Designing a minibinder against an S24 family peptidase

The target is an S24 family peptidase from Pasteurellaceae, possibly a single domain of it: MEGKVTPTTHQNSNFIASNDETFVEIEDCREVRLSAGTGAFNSDYEEINTTKIERAWLQSRRLKAKDCAIFLVSGESMYPTLKDGEEIIVDRSKRELIEGKILVLNHNGAMLVKKVQFTYNGVELISDNPSYRPLKLDAEEANSLIIIGQVVRGYRNF

The starting minibinder is: QTEEERERIRRALHFLVIAIWLWRQLTPSERRQVARQALQLIDNLERFDESELRILLKLAVRLRRDDDEEVRQIGRQLFAQVEIAYEELRRRQ

Predicted complex (target, then binder):
Amino acid sequence: MEGKVTPTTHQNSNFIASNDETFVEIEDCREVRLSAGTGAFNSDYEEINTTKIERAWLQSRRLKAKDCAIFLVSGESMYPTLKDGEEIIVDRSKRELIEGKILVLNHNGAMLVKKVQFTYNGVELISDNPSYRPLKLDAEEANSLIIIGQVVRGYRNF
Amino acid sequence: QTEEERERIRRALHFLVIAIWLWRQLTPSERRQVARQALQLIDNLERFDESELRILLKLAVRLRRDDDEEVRQIGRQLFAQVEIAYEELRRRQ
């Protein structure tokens, strides 16, 4: 997949789709916005940030905007597949453990981006960076994973 | 050392914010796990700033209203402790 997608905005083939329909909003999960409000408990942390993505791209992948969110990659465990600071689109409707897919998941409070491989008694969480050893989970530990979603797009800058 | 603890707290809260956002999509088992993870933070509430406590309070309100009794019980416990910590922080300012 092209690492940096030039928006296919306003191509002749997209003339029927108005400029208002070229983009659609998805949820923006790149940063936790911690508001230091001085008022009541119901402060700004309830606000939902969004960002725009090409509608045509979502349609070509049969993705729904309401299921997608953008995240930042943190750390080097998926290098070189994903680099620290890169943005990824995550499809939150895909919450199954599937070998070979890159998943965003929570394991014992830690948010991780990993691939998985099934074992006889559980799963292994696999880092593409060979400097990181697989994390071996038995069936009970695997059942405690919270799958956030599947990575479906990455953005790379050069 | 204190910076290491604050960074660990920030990472835990990052997940909890995401969990609040996804609450209706989480299964009952996942909700119980989120609740239990949040409860583990009670021992460190004195290290939280105001915005971090607000995140926990928002979560506690969600937990108290859940269909699952364990989640509701954790939510009540979390709410009480966070409210105390929040008032203490405000009094010091």

All structures and binding effects here are computed predictions, not measurements.

Will the target be bound less tightly after the replacements Q37N/K58T? Yes, the prediction is weaker binding than with the parent, meaning the best design so far. The binder's Gln37, on helix 2, hydrogen-bonds to target Asn106, and its Lys58, on helix 3, rests against target Tyr45. Shorter side chains may fail to reach these partners, but the candidate cannot be placed reliably, so that remains a guess.

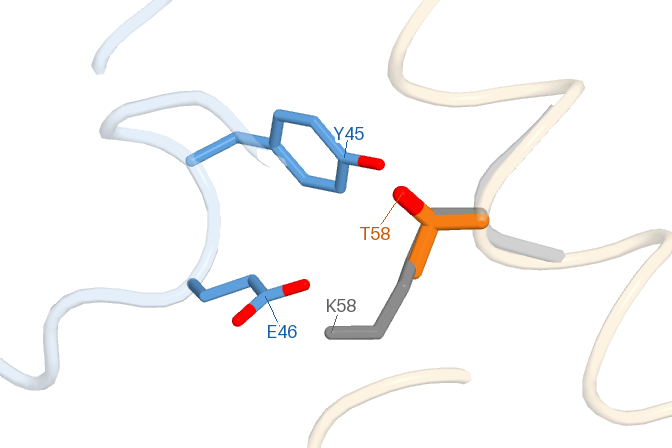
K58T near target Tyr45 and Glu46, with the candidate laid onto the parent's pose, the old side chain gray, the new one orange and target residues blue. Throughout, dashed lines are the polar contacts of just the one model drawn; a bond that most other predictions lack is treated as absent in the text.

Is L26I/E52D worth making? Probably not, as binding is predicted to fall. The binder's Leu26, in a loop, only grazes target Arg95 and Ile146, while Glu52 on helix 3 has no lasting partner. Both replacements look mild, yet the model finds no convincing binding arrangement, and the old contacts do not say why.

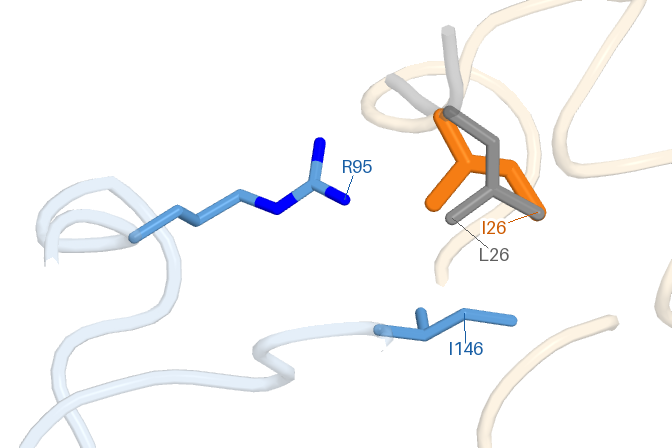
L26I near target Arg95 and Ile146.

Is W21R/V61R harmful or helpful? Very helpful, apparently, with a large predicted gain that makes this the new parent. On helix 1, the binder's Trp21 lies against target Ile48, whereas Arg21 forms a salt bridge with target Glu27. Position 61, on helix 3, makes no stable contact before or after. The binder's His14 also gains a hydrogen bond to the backbone of target Cys29, and its Ile18 reaches target Ile148. Pairing a positive charge with an acidic neighbour is a plausible cause, though the two replacements are not tested separately.

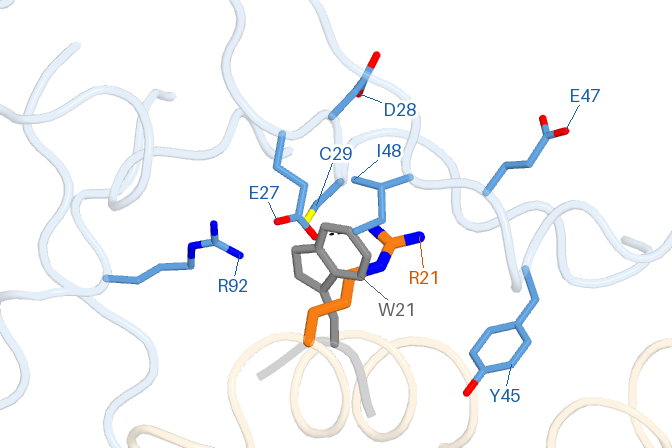
W21R among target residues including Glu27, Cys29 and Ile48.

How does L13F affect the thermodynamic favourability of binding? It goes down in the prediction. The binder's Leu13, on helix 1, sits against target Leu34. Phenylalanine loses that contact, and the neighbouring His14 loses its bond to target Cys29. The larger, rigid ring may fit poorly where leucine fits well.

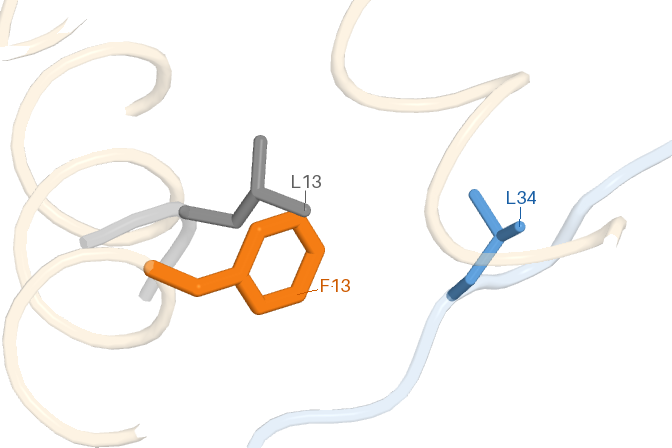
L13F beside target Leu34.

Would the I55V candidate be preferred over the parent for engaging the target? No, neither is predicted to bind better, so the parent stays. Both side chains, on binder helix 3, touch target Leu34. Valine is also branched and nonpolar, and the extra carbon of isoleucine seems dispensable.

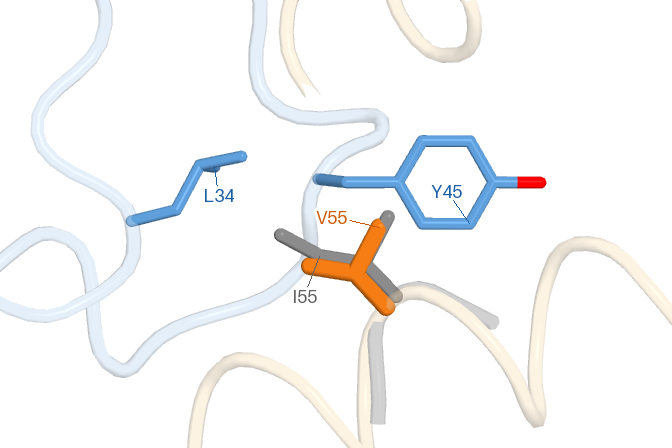
I55V near target Leu34 and Tyr45.

Would the L26Y/I55R candidate bind less well than the parent? Yes, far less well, according to the model. The binder's Tyr26 leans on target Arg95 more than leucine does, but Arg55 abandons target Leu34 and merely brushes Val32. The binder shifts, gaining contacts through Gln33 while losing the His14 hydrogen bond and some packing against target Ile146 and Ile148. A charge may be unwelcome beside nonpolar Leu34, although the tyrosine could share the blame.

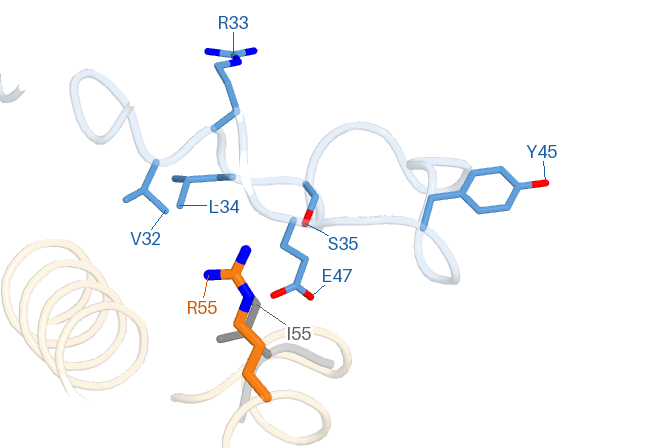
I55R among target residues including Val32, Arg33 and Leu34.

Does the binder hold the target less tightly after Q25N? Yes, its predicted grip is weaker. Position 25, on binder helix 1, makes a backbone hydrogen bond with target Arg95 whichever amide is present, so the contacts do not explain the loss. One possibility is that asparagine, a poorer helix former, supports the helix less well.

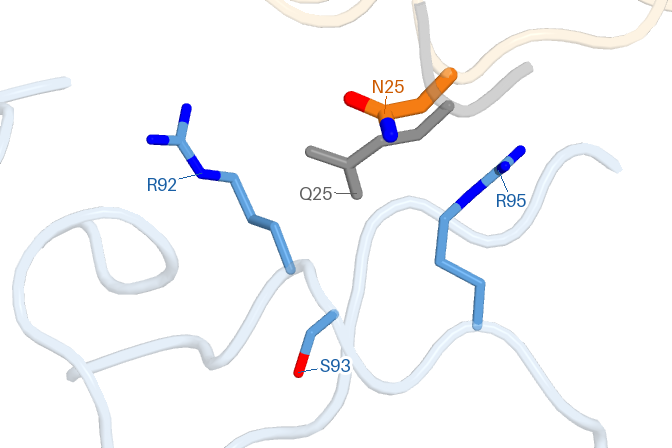
Q25N near target Arg92, Ser93 and Arg95.

What about D49R, is it worth it? Not for binding, where no change is expected. In a binder loop, Asp49 skims target Ser35, while Arg49 lies against target Gly39. The binder moves, bringing its Ser51 and Glu52 onto target Phe41 and its His14 onto target Arg33. In exchange it loses the His14 hydrogen bond and the packing of Arg21 and Ile55. Gains and losses appear to cancel, and the parent is kept.

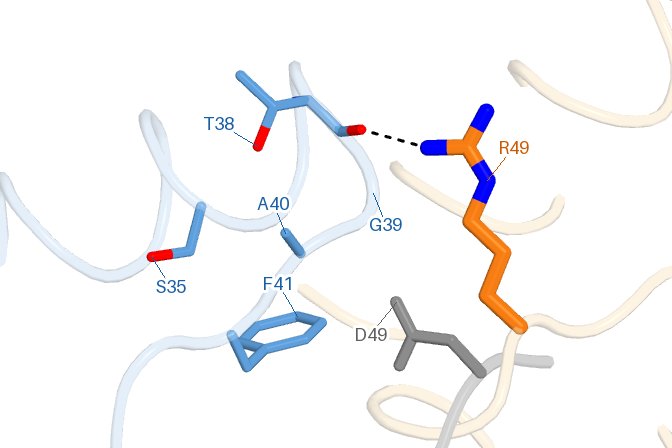
D49R near target Ser35, Gly39 and Phe41.

Does E3P/R11N harm or help? It is predicted to help, and both replacements are carried forward. Position 3, at the start of binder helix 1, has no steady target contact either way. Arg11 has none either, but Asn11 nestles against target Met111 and hydrogen-bonds to its backbone. The binder's His14 also reaches Met111 and its Arg54 meets target Phe41, while its Leu22 leaves target Ile148. A short amide seems well suited to this stretch of backbone, though a contribution from the proline cannot be excluded.

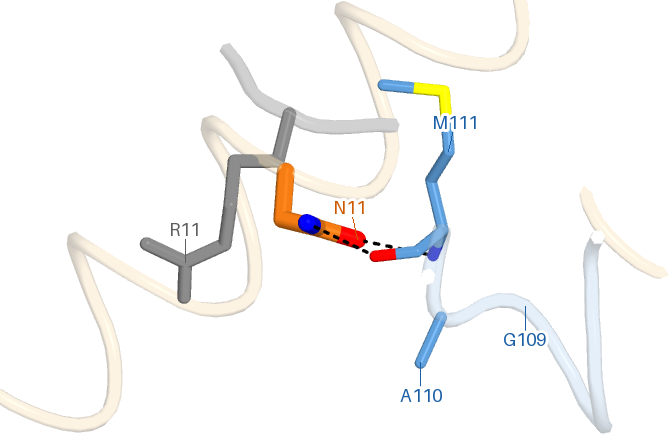
R11N beside target Gly109, Ala110 and Met111.

What happens to the favourability of binding with A12S/R21M? The computed favourability drops. On binder helix 1, Ser12 adds a hydrogen bond to the backbone of target Gly109, which alanine hardly reaches. Met21 touches target Glu27, Cys29 and Ile48 but cannot make arginine's salt bridge to Glu27. Together with the earlier tryptophan result, this suggests that charge serves position 21 better than nonpolar packing, although each comparison includes a second replacement.

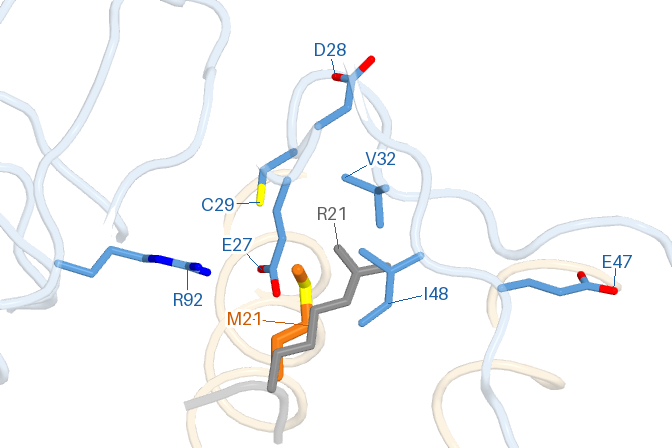
R21M among target residues including Glu27, Cys29 and Ile48.

Would L22D be preferred over the parent? Yes, it is predicted to bind better and becomes the parent. The binder's Leu22, on helix 1, lies against target Arg92. Aspartate keeps that contact and adds a salt bridge, the likely source of the gain. Elsewhere, the binder's Arg10 meets target Val32, its Val17 moves from Val32 to Leu34, and its Gln33 bonds to the backbone of target Ser144.

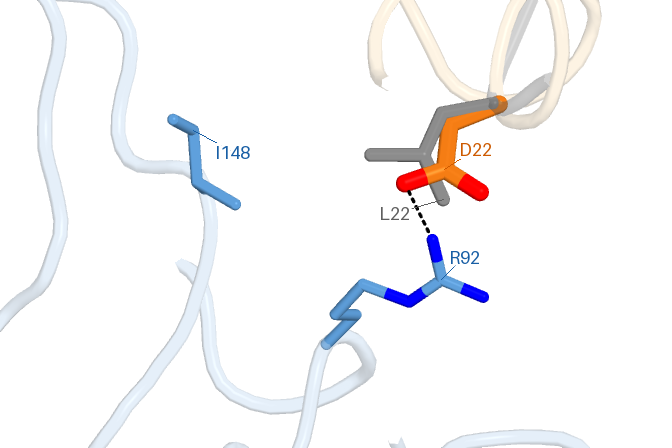
L22D near target Arg92 and Ile148.

Would H14F/I55V bind the target less well than the parent? Yes, weaker binding is expected. The binder's Phe14 keeps histidine's contacts with target Val32 and Met111 and adds Arg33 and Phe71, but its ring cannot hydrogen-bond to Cys29. The binder shifts, its Val55 trades target Val32 and Leu34 for Phe41, and the contacts gained through Arg10, Val17 and Gln33 in the parent disappear. Since I55V alone was neutral in an earlier parent, H14F is the likelier cause.

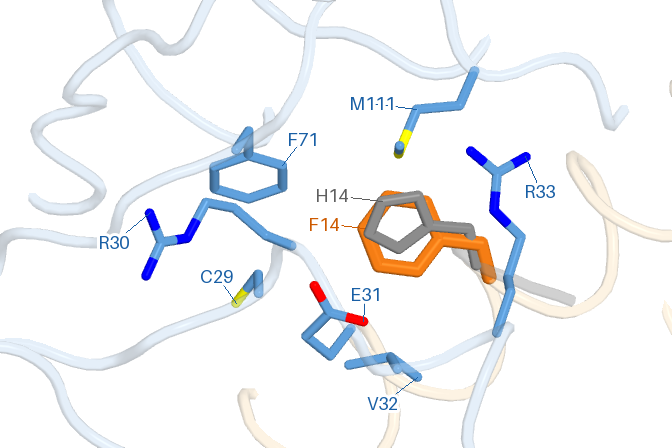
H14F among target residues including Cys29, Val32, Phe71 and Met111.

Will the target be held less tightly after A12E/L13N? Yes, much less tightly in the prediction, and no dependable structure of the complex emerges. In this parent, the binder's Ala12 and Leu13 make only glancing contact with target Gly109 and Val32 respectively, which does not account for so large a loss. Glutamate may crowd a tight spot, or asparagine may unsettle helix 1.

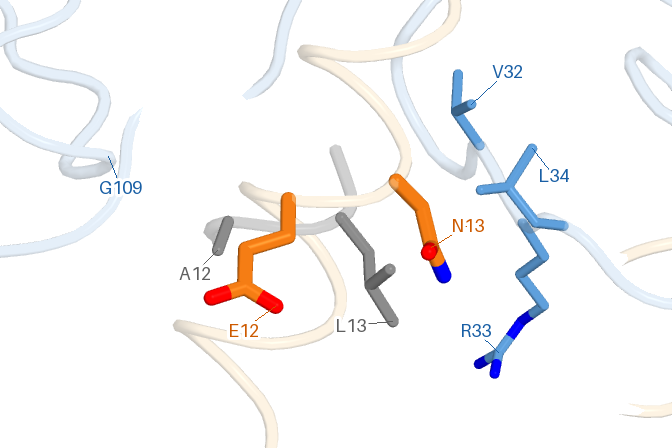
L13N and A12E near target Val32, Arg33, Leu34 and Gly109.

Is there anything to gain from E46G/K58F? Not in predicted binding, which stays about level, so neither is kept. Position 46, on binder helix 2, has no regular partner before or after. The binder's Lys58 now touches target Leu34, bonds to the backbone of Asp44 and forms salt bridges with Asp44 and Glu46. Phenylalanine gives up the polar bonds but lies across those same target residues and Tyr45, so broader packing may compensate.

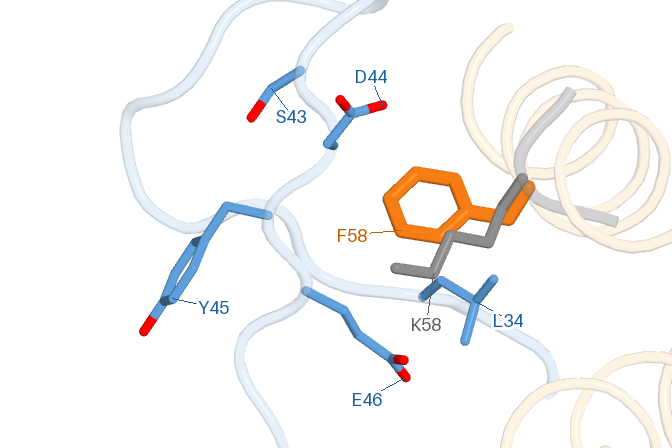
K58F near target Leu34, Asp44, Tyr45 and Glu46.

Is S51G harmful or helpful? Neither, apparently, as modelled binding is about the same and the parent stands. The binder's Ser51, on helix 3, touches and hydrogen-bonds to target Arg33, and glycine loses both interactions. That bond seems to add little, perhaps because water can serve the arginine equally well.

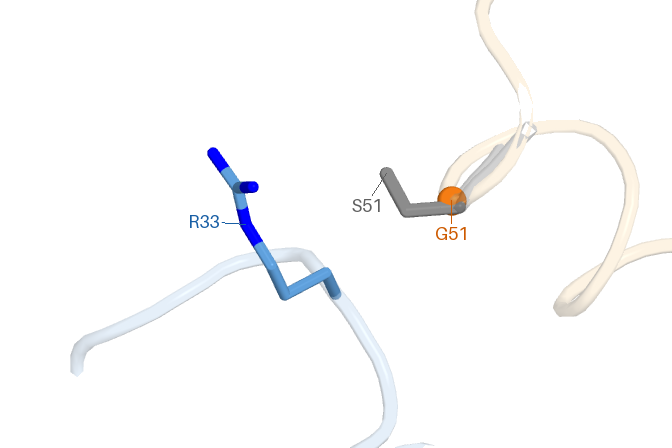
S51G beside target Arg33.

The best design overall carries E3P/R11N/W21R/L22D/V61R. It is predicted to bind far better than the starting minibinder, and its interface is modelled with confidence.

Its sequence is: QTPEERERIRNALHFLVIAIRDWRQLTPSERRQVARQALQLIDNLERFDESELRILLKLARRLRRDDDEEVRQIGRQLFAQVEIAYEELRRRQ

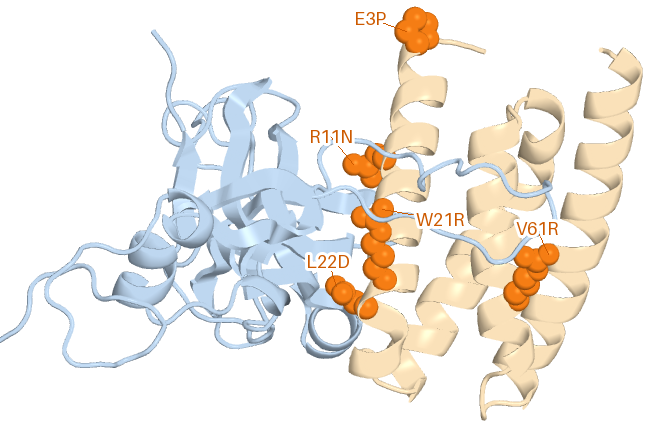
The final complex, with the target pale blue, the binder pale orange and side chains that differ from the start as orange spheres.

For this target, the predictions favor a first helix that combines nonpolar packing with well-placed polar groups. The binder's Phe15 and Ile18 cover the target patch formed by Phe71, Met111, Ile146 and Ile148. Its Asn11 and His14 supply hydrogen bonds to the backbone of target Met111 and Cys29. Position 21 appears to want a positive charge facing target Glu27 and Glu46, and position 22 a negative one facing target Arg92, the only gain traced to a single replacement.

On helix 2, the binder's Glu30 pairs with target Arg95, while its Gln33 and Gln37 bond to target Ser144 and Asn106. Helices 3 and 4 gather around target Phe41, using binder residues that include Leu53, Leu57 and Tyr86. Position 55 suits a branched nonpolar side chain near target Leu34. Position 58 seems to accept lysine or phenylalanine, and the binder's Arg61 and Arg65 end up engaging the target loop from Asn42 to Asp44.

The predictions argue against phenylalanine at binder position 13 and asparagine at 25. Less certainly, because these come from paired replacements, they discourage nonpolar residues at 14 and 21, arginine at 55, changes at 12 and 26, and shortening 37 and 58 together. Extra contact alone does not reliably improve predicted binding, and the clearest gain comes from matching a charge that the target already presents.